A tyrosine lay at the heart of the site, on a helix whose hydrophobic face was bordered by lysines. The target was the beta-glucoside operon transcriptional antiterminator from an unclassified Breznakia, and the binder was a 63-residue minibinder with two helices. All structures and changes in binding came from prediction, not measurement.

Target sequence: MKETHNIIYTHPSIMNYAPYIKKHVSYIKSKLPEKIDNSIYITLYKYFLNVDYKHVQLSLSNITKYNVLTFFQEEYSMSKVIIEDMNANFNLSLNDNAMADIAIIIAAARHHVSPLHILKIMEQINEMIKLIKYHFMFKLDHKSISGRRLIEHLKYLSIRILKKQKDVSNIDEWFPEARKKYQLPYKCAENIAQFLKQKYEFDLTGTEIIFLTIHIQSLIYETE

Starting binder: MTIEELERAFKKFMMEVVKDIIEDDDDLDPDDPEDLEEVKEEFKEEFKELLKEFIELFRRRNR

Predicted structure:
């Protein structure tokens, strides 16, 4: 006589997830050129253990899920594969909330920050985008080349703000030619620099303001 | 199954995770006991917290 249901109670679900976590981390590493934070093994395992036993997660706002899809598209694509695999193998019904959660976990491991830091990065990107929208009447097309380039630059700045890292190519002069040629994007970049100084005590260099100016110029006048 | 048996099974799983981390990291040697101990120490507190959570969930199921 085979024992079925009592063995299920004594067979810890932590052991059932282990081979899938190994597979998923290998999959993530195969897609990313960077060396990722190995804490992702533990973080993914904690995630699925909590989903299995608690049945309740913090409800992500629709704006948070949109931000993950917009700012962390590659991580979201990987998370969809992982969640679909787990749903199939464990008869789960995890949805786009879980896909956003896993994308945040992947992004945190990729950038060697915490998942809470990823939420802060998205907040900072949105703050900078709002300042750009204040200067220009536009809708961000996150799928366009210029939209993607701006988003990647804002992610770079936000990560540096969180890690308090300064650009080593520090030129203290402004470049008057860019200011004269791209007056409105340059003024917007100056306002972003002032905002970052006031709120985050983070100083952009003149070179960084010029690069931000060029990205804004490309976004606004290439897409019009 | 007892809590001691669960802790023993968890420690075995922990060592499998440590070995996987070492095998996946080009900078670490899976045959070097110093690398094994370094990874174990790096994640010691995280593993302790995971074990506590697993025991708590197991107790809830078997009340």
């Amino acid at each position: 006589m085979k024992e079925t249901h009592n063995i299920i109670y004594t067979h810890p679900s932590i052991m059932n997830y282990a081979p899938y976590i190994k597979k998923h981390v290998s999959y993530i590493k195969s897609k990313l050129p960077e060396k990722i934070d190995n804490s992702i093994y533990i973080t993914l395992y904690k995630y699925f253990l909590n989903v299995d036993y608690k049945h309740v997660q913090l409800s992500l706002s629709n704006i948070t899920k949109y931000n993950v899809l917009t700012f962390f598209q590659e991580e979201y694509s990987m998370s969809k594969v992982i969640i679909e695999d787990m749903n199939a193998n464990f008869n789960l019904s995890l949805n786009d909330n879980a896909m956003a959660d896993i994308a945040i976990i992947i992004a945190a491991a990729r950038h060697h920050v915490s998942p809470l830091h990823i939420l802060k990065i998205m907040e900072q990107i949105n703050e900078m985008i709002k300042l750009i929208k204040y200067h220009f009447m536009f809708k961000l097309d996150h799928k366009s080349i210029s939209g993607r380039r701006l988003i990647e630059h804002l992610k770079y700045l936000s990560i540096r703000i969180l890690k308090k890292q300064k650009d080593v190519s520090n030129i203290d002069e402004w470049f008057p030619e860019a200011r004269k040629k791209y007056q409105l994007p340059y003024k917007c970049a100056e306002n972003i620099a002032q905002f970052l100084k006031q709120k985050y005590e983070f100083d952009l260099t003149g070179t960084e303001i010029i690069f931000l100016t060029i990205h804004i110029q490309s976004l606004i006048y290439e897409t019009e | 199954m007892t809590i001691e048996e669960l802790e023993r099974a968890f420690k075995k799983f922990m060592m499998e995770v440590v070995k996987d981390i070492i095998e996946d990291d080009d900078d670490l040697d899976p045959d070097d006991p110093e690398d094994l101990e370094e990874v174990k120490e790096e994640f010691k507190e995280e593993f302790k917290e995971l074990l506590k959570e697993f025991i708590e969930l197991f107790r809830r199921r078997n009340r």

That tyrosine, Tyr45, initially met the binder's Phe13 from the first helix and Leu50 from the second. Each round made substitutions in the best design so far, the incumbent, and was judged against it.

## Round 1: L6I and E46Q

Together, L6I and E46Q were expected to raise affinity, and both were carried forward. On the second helix, Gln46 kept the glutamate's packing against target Ile42 and added a hydrogen bond to target Ser39. Position 6 made no steady contact before or after. The new bond was a plausible explanation, but neither substitution was tested alone.

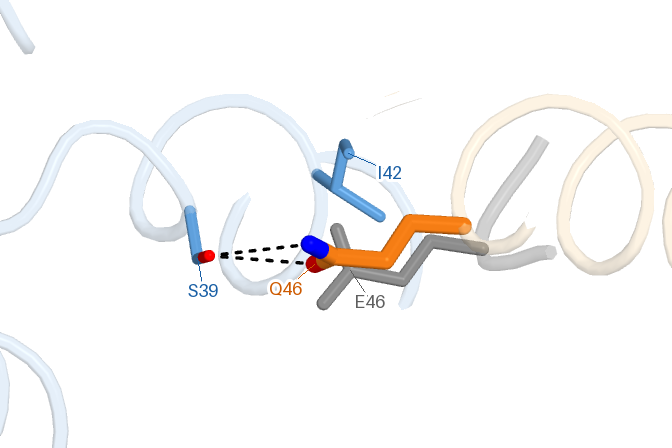
E46Q, with the old side chain in gray, the new one in orange, and target Ser39 and Ile42 in blue. The close-ups each come from a single predicted structure, whose polar contacts are dashed; a bond that most other predictions lack is treated as absent in the text.

## Round 2: F13K

Judged against the incumbent, F13K conferred greatly diminished predicted binding and was discarded. Phe13 had rested on target Ala18 and Tyr45, whereas the lysine variant could not be placed reliably. Burying a charge on that nonpolar patch was probably too costly.

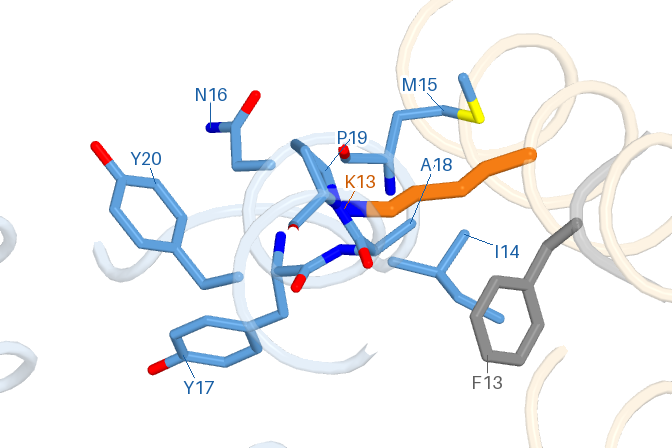
F13K laid onto the earlier design's pose, beside the target stretch from Ile14 to Tyr20.

## Round 3: F13W

With F13W, modelled binding came out stronger, and the variant became the incumbent. Trp13 retained the packing on target Ala18 and Tyr45, reached target Ile21, and formed a hydrogen bond to the Ala18 backbone. The indole seemed to suit this spot by offering both a broader ring surface and an NH donor, which phenylalanine lacks.

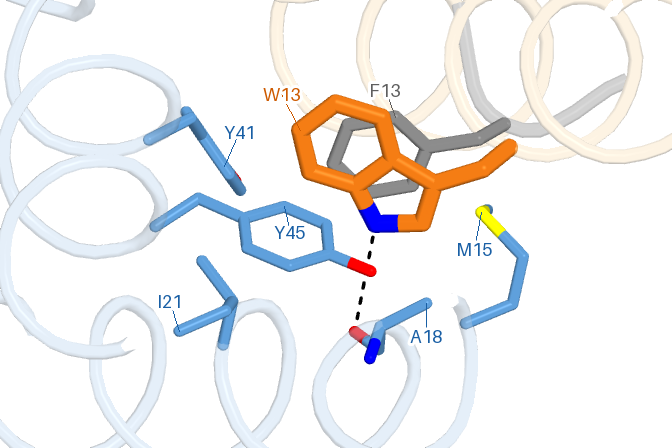
F13W among target Met15, Ala18, Ile21, Tyr41 and Tyr45.

## Round 4: L57I

The predicted outcome for L57I was a wash, so leucine stayed. Near the end of the second helix, Leu57 had touched target Leu49, Tyr53 and Lys54, while isoleucine kept only Tyr53. The lost packing apparently counted for little in this setting.

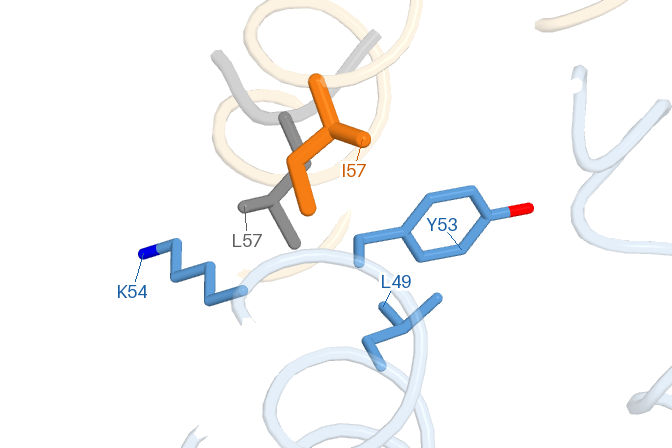
L57I beside target Leu49, Tyr53 and Lys54.

## Round 5: W13Y and V17I

W13Y with V17I sharply weakened computed binding, and neither was kept. Tyr13 lay against target Met15 and Ala18, but gave up the backbone hydrogen bond and the packing on target Ile21 and Tyr45. One turn along, Ile17 met target Tyr41 as valine had. The contacts pointed toward position 13, although the bulkier Ile17 could have contributed.

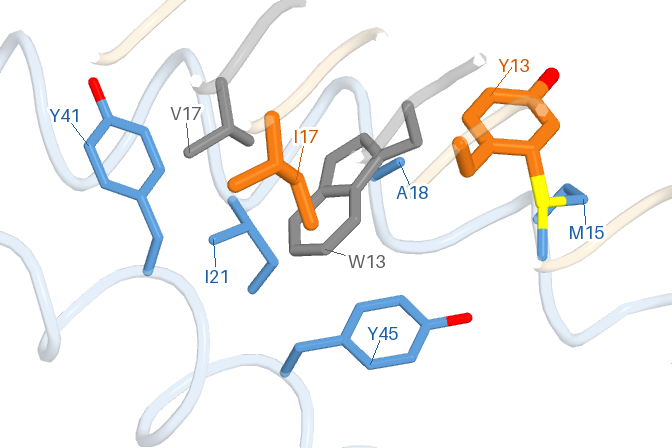
W13Y and V17I with target Met15, Ala18, Ile21, Tyr41 and Tyr45.

## Round 6: W13N

Under W13N, predicted affinity moved steeply downward, and the incumbent stood. Asn13 still touched target Ala18 and Tyr45, but neither reached target Ile21 nor bonded to the backbone. Asparagine can donate a hydrogen bond too, so a donor was presumably of little use without the reach and nonpolar bulk of the indole.

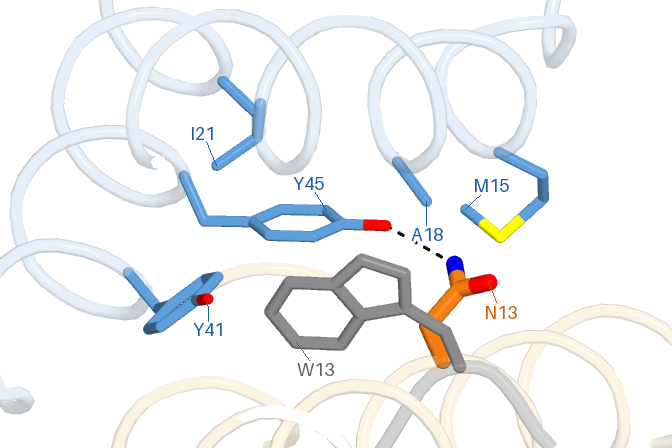
W13N facing target Ala18, Ile21 and Tyr45.

## Round 7: L50M and L57F

L50M and L57F together were expected to lower affinity greatly and were dropped. Met50 held on to target Ile42 and Lys46 but lost Tyr45, and Phe57 touched only target Tyr53. The binder also shifted, pulling its Trp13 out of contact with target Ala18. A poor fit on the second helix may thus have disturbed the first, though either substitution could have been responsible.

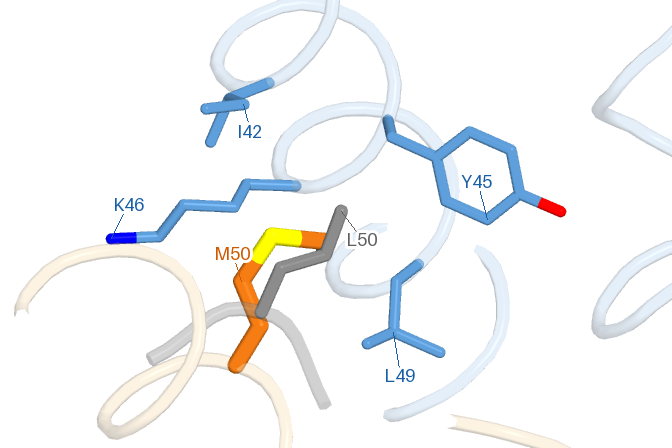
L50M among target Ile42, Tyr45, Lys46 and Leu49.

## Round 8: F47L and L50K

Relative to the incumbent, F47L with L50K conferred much poorer modelled binding, and the pair was set aside. Phe47 and Leu50 had both covered target Ile42, with Leu50 also against target Tyr45 and Lys46. No dependable binding arrangement emerged for the variant. A positive charge in this hydrophobic seam, next to a target lysine, was a likely liability, but its effect could not be separated from the loss of the ring.

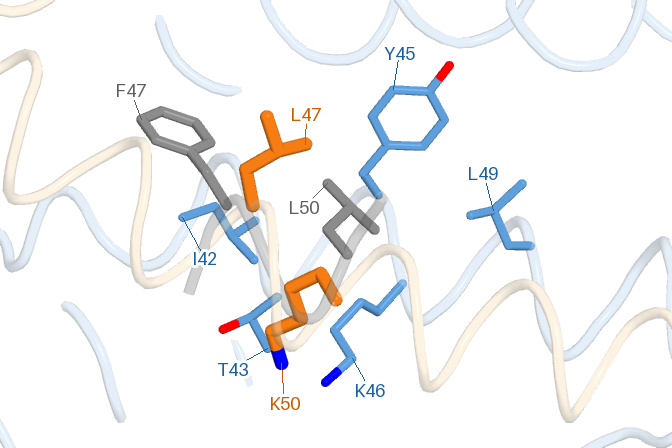
L50K and F47L laid onto the earlier design's pose, near target Ile42, Tyr45, Lys46 and Leu49.

## Round 9: W13L and L57I

With W13L and L57I, predicted binding came out weaker, leaving the incumbent in place. In a shifted pose, Leu13 met target Ile14, Met15 and Tyr45 but left Ala18 and Ile21, while Ile57 touched only target Leu49. Since L57I alone had been neutral, the loss probably traced to position 13, where leucine was hydrophobic but could not supply the indole's hydrogen bond.

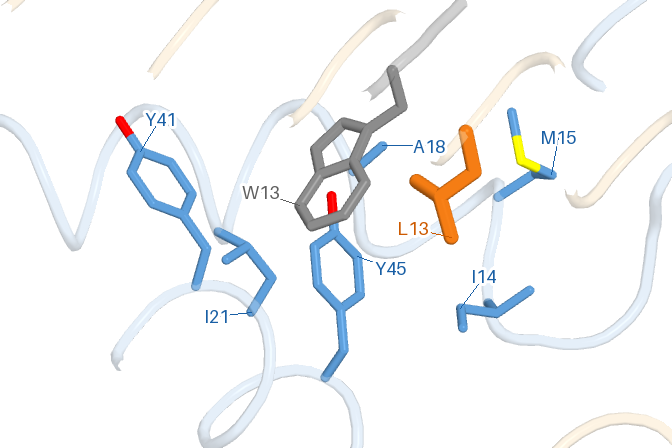
W13L with target Ile14, Met15, Ala18, Ile21 and Tyr45.

## Round 10: A9Q

The computed outcome for A9Q was essentially a draw, and alanine was retained. Both side chains leaned on target Met15 from the first helix. There seemed to be room for glutamine, but its amide found no hydrogen-bonding partner on the target.

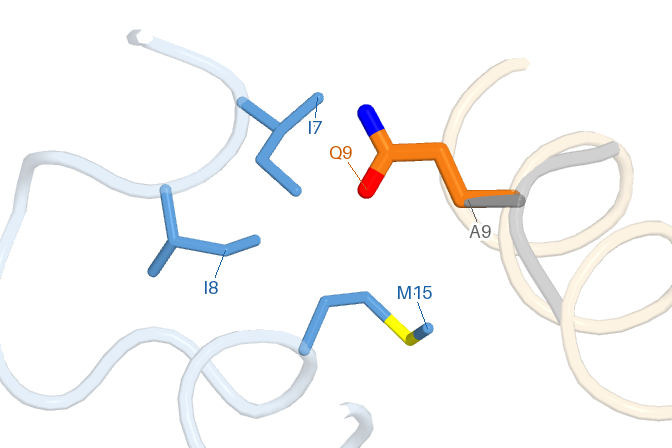
A9Q near target Ile7, Ile8 and Met15.

## Round 11: E49D

E49D left predicted binding about unchanged and was not adopted. On the second helix, glutamate and aspartate alike only grazed target Lys46. Shortening so loosely engaged a side chain, while keeping its charge, apparently mattered little.

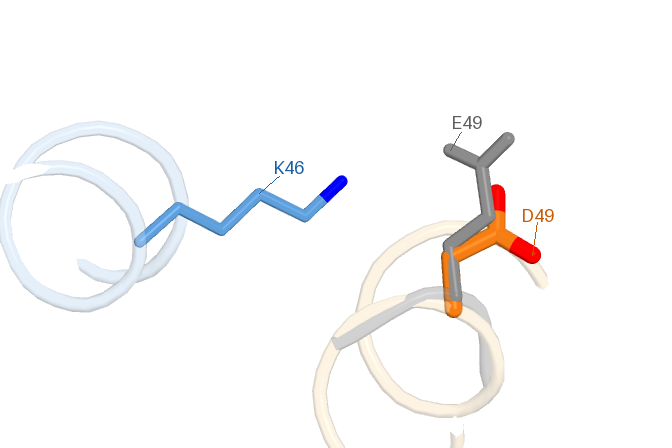
E49D opposite target Lys46.

## Round 12: E53M and L57I

Under E53M and L57I, modelled affinity moved upward, giving a new incumbent. Glu53 had merely brushed the target, whereas Met53 settled against its Lys46, Leu49 and Asn50. Ile57 now met target Ile14, Leu49 and Tyr53. Given the neutral result for L57I alone, methionine probably drove the gain, by itself or with the isoleucine's help. Its flexible, nonpolar chain could cover both the target's leucine and the aliphatic stem of the lysine.

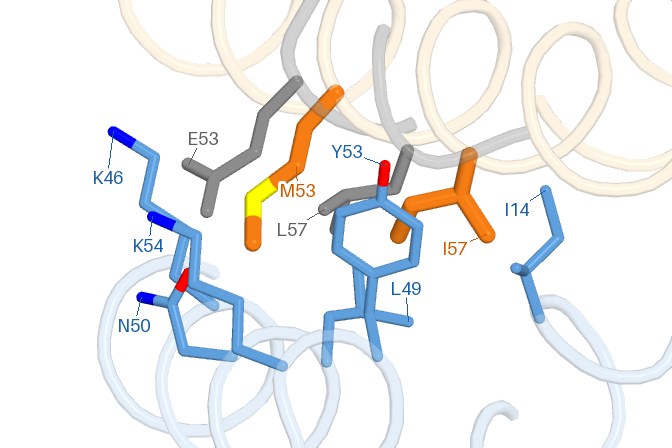
E53M and L57I against target Ile14, Lys46, Leu49, Asn50 and Tyr53.

## Round 13: F10L and V17L

F10L and V17L in the first helix were expected to lower affinity and were not kept. Leu10 engaged target Met15 more closely than phenylalanine had, and Leu17 stayed on target Tyr41. Elsewhere, binder Gln46 lost its hydrogen bond to target Ser39, and binder Phe43 came off target Ile42. The local contacts did not explain the result, though these more distant losses may have played a part.

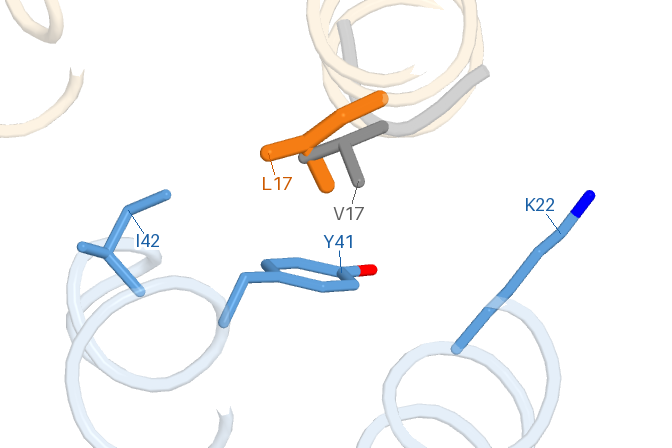
V17L beside target Lys22, Tyr41 and Ile42.

## Round 14: M53S and R60I

Compared with the incumbent, M53S with R60I conferred diminished predicted binding, and both were discarded. The short Ser53 scarcely reached target Lys46 and Leu49, which methionine had covered. Near the binder's C terminus, Ile60 kept the arginine's packing on target Tyr53 but could not replace its hydrogen bond. Either loss might have accounted for the decline.

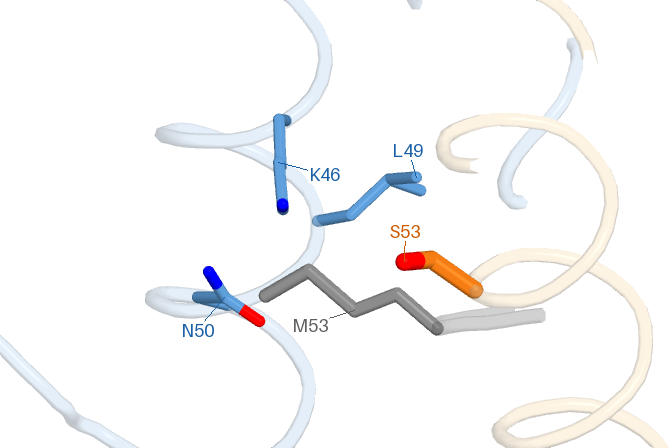
M53S facing target Lys46, Leu49 and Asn50.

## Round 15: D20Q and M53Y

With D20Q and M53Y, computed binding came out weaker, so the incumbent remained. Gln20 exchanged a salt bridge with target Lys22 for hydrogen bonds to target Ser26 and Tyr41, and packed on the latter. The binder's new Tyr53 kept methionine's partners and added a hydrogen bond to target Asn50. Extra hydrogen bonds were thus no guarantee of improvement. Perhaps they did not repay the lost charge pair, or the rigid ring fitted less comfortably.

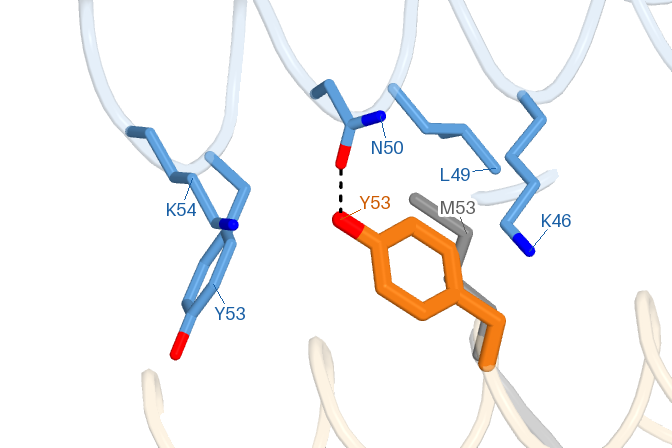
M53Y with target Lys46, Leu49, Asn50, Tyr53 and Lys54.

## Round 16: A9Q and F54M

The predicted outcome for A9Q with F54M was a gain, and both were carried forward. Gln9 stayed on target Met15, and Met54 met the same target residues as phenylalanine: Ile14, Met15, Tyr45 and Leu49. Around them, binder Phe10 closed onto target Met15, binder Glu49 packed on target Lys46, and binder Arg61 bonded to the backbone of target Pro12. A9Q had been neutral in an earlier incumbent, hinting that the pliable methionine let the helices settle, but F54M was never tested alone.

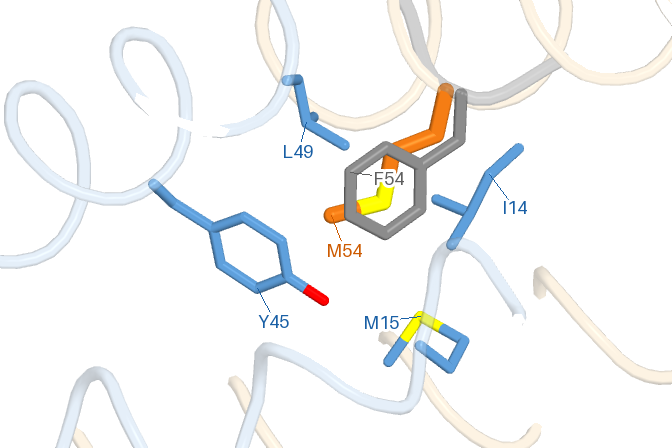
F54M among target Ile14, Met15, Tyr45 and Leu49.

## The resulting binder

The best design came from round 16 and carried L6I, A9Q, F13W, E46Q, E53M, F54M and L57I. It was predicted to bind far better than the starting design, with a confidently modelled interface.

Final binder: MTIEEIERQFKKWMMEVVKDIIEDDDDLDPDDPEDLEEVKEEFKEQFKELLKMMIEIFRRRNR

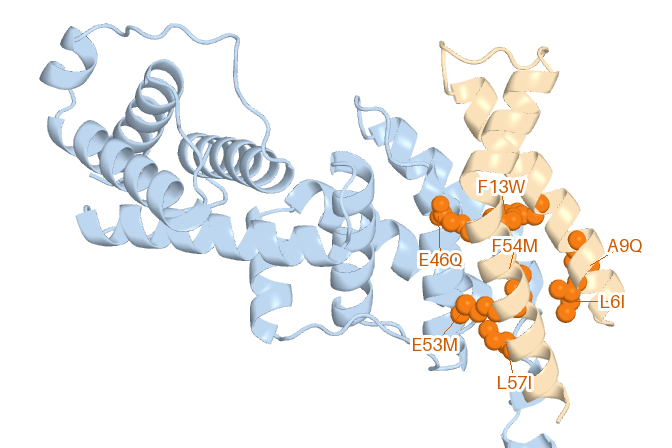
The whole final complex, with the target in pale blue, the binder in pale orange, and side chains that differ from the start as orange spheres.

## What the target wanted

The predictions favored a hydrophobic core around target Tyr45. The clearest preference was for tryptophan at binder position 13, packing on target Ala18, Ile21 and Tyr45 while donating a hydrogen bond to the backbone. Beside it, binder Val17 covered target Tyr41. On the second helix, the favored set was Phe47 and Leu50 over target Ile42, flexible methionines at 53 and 54, and an aliphatic residue at 57, although most of this evidence came from paired substitutions.

At the rim, the favored design used Gln46 to bond to target Ser39, and acidic residues at 20, 24, 25 and 49 to pair with target Lys22, Lys29, Lys35 and Lys46. Binder position 9 accepted alanine or glutamine, and 49 accepted either acid. The predictions argued against putting lysine in the core, replacing Trp13 with something smaller, or assuming that an added hydrogen bond or a conservative hydrophobic swap would be harmless.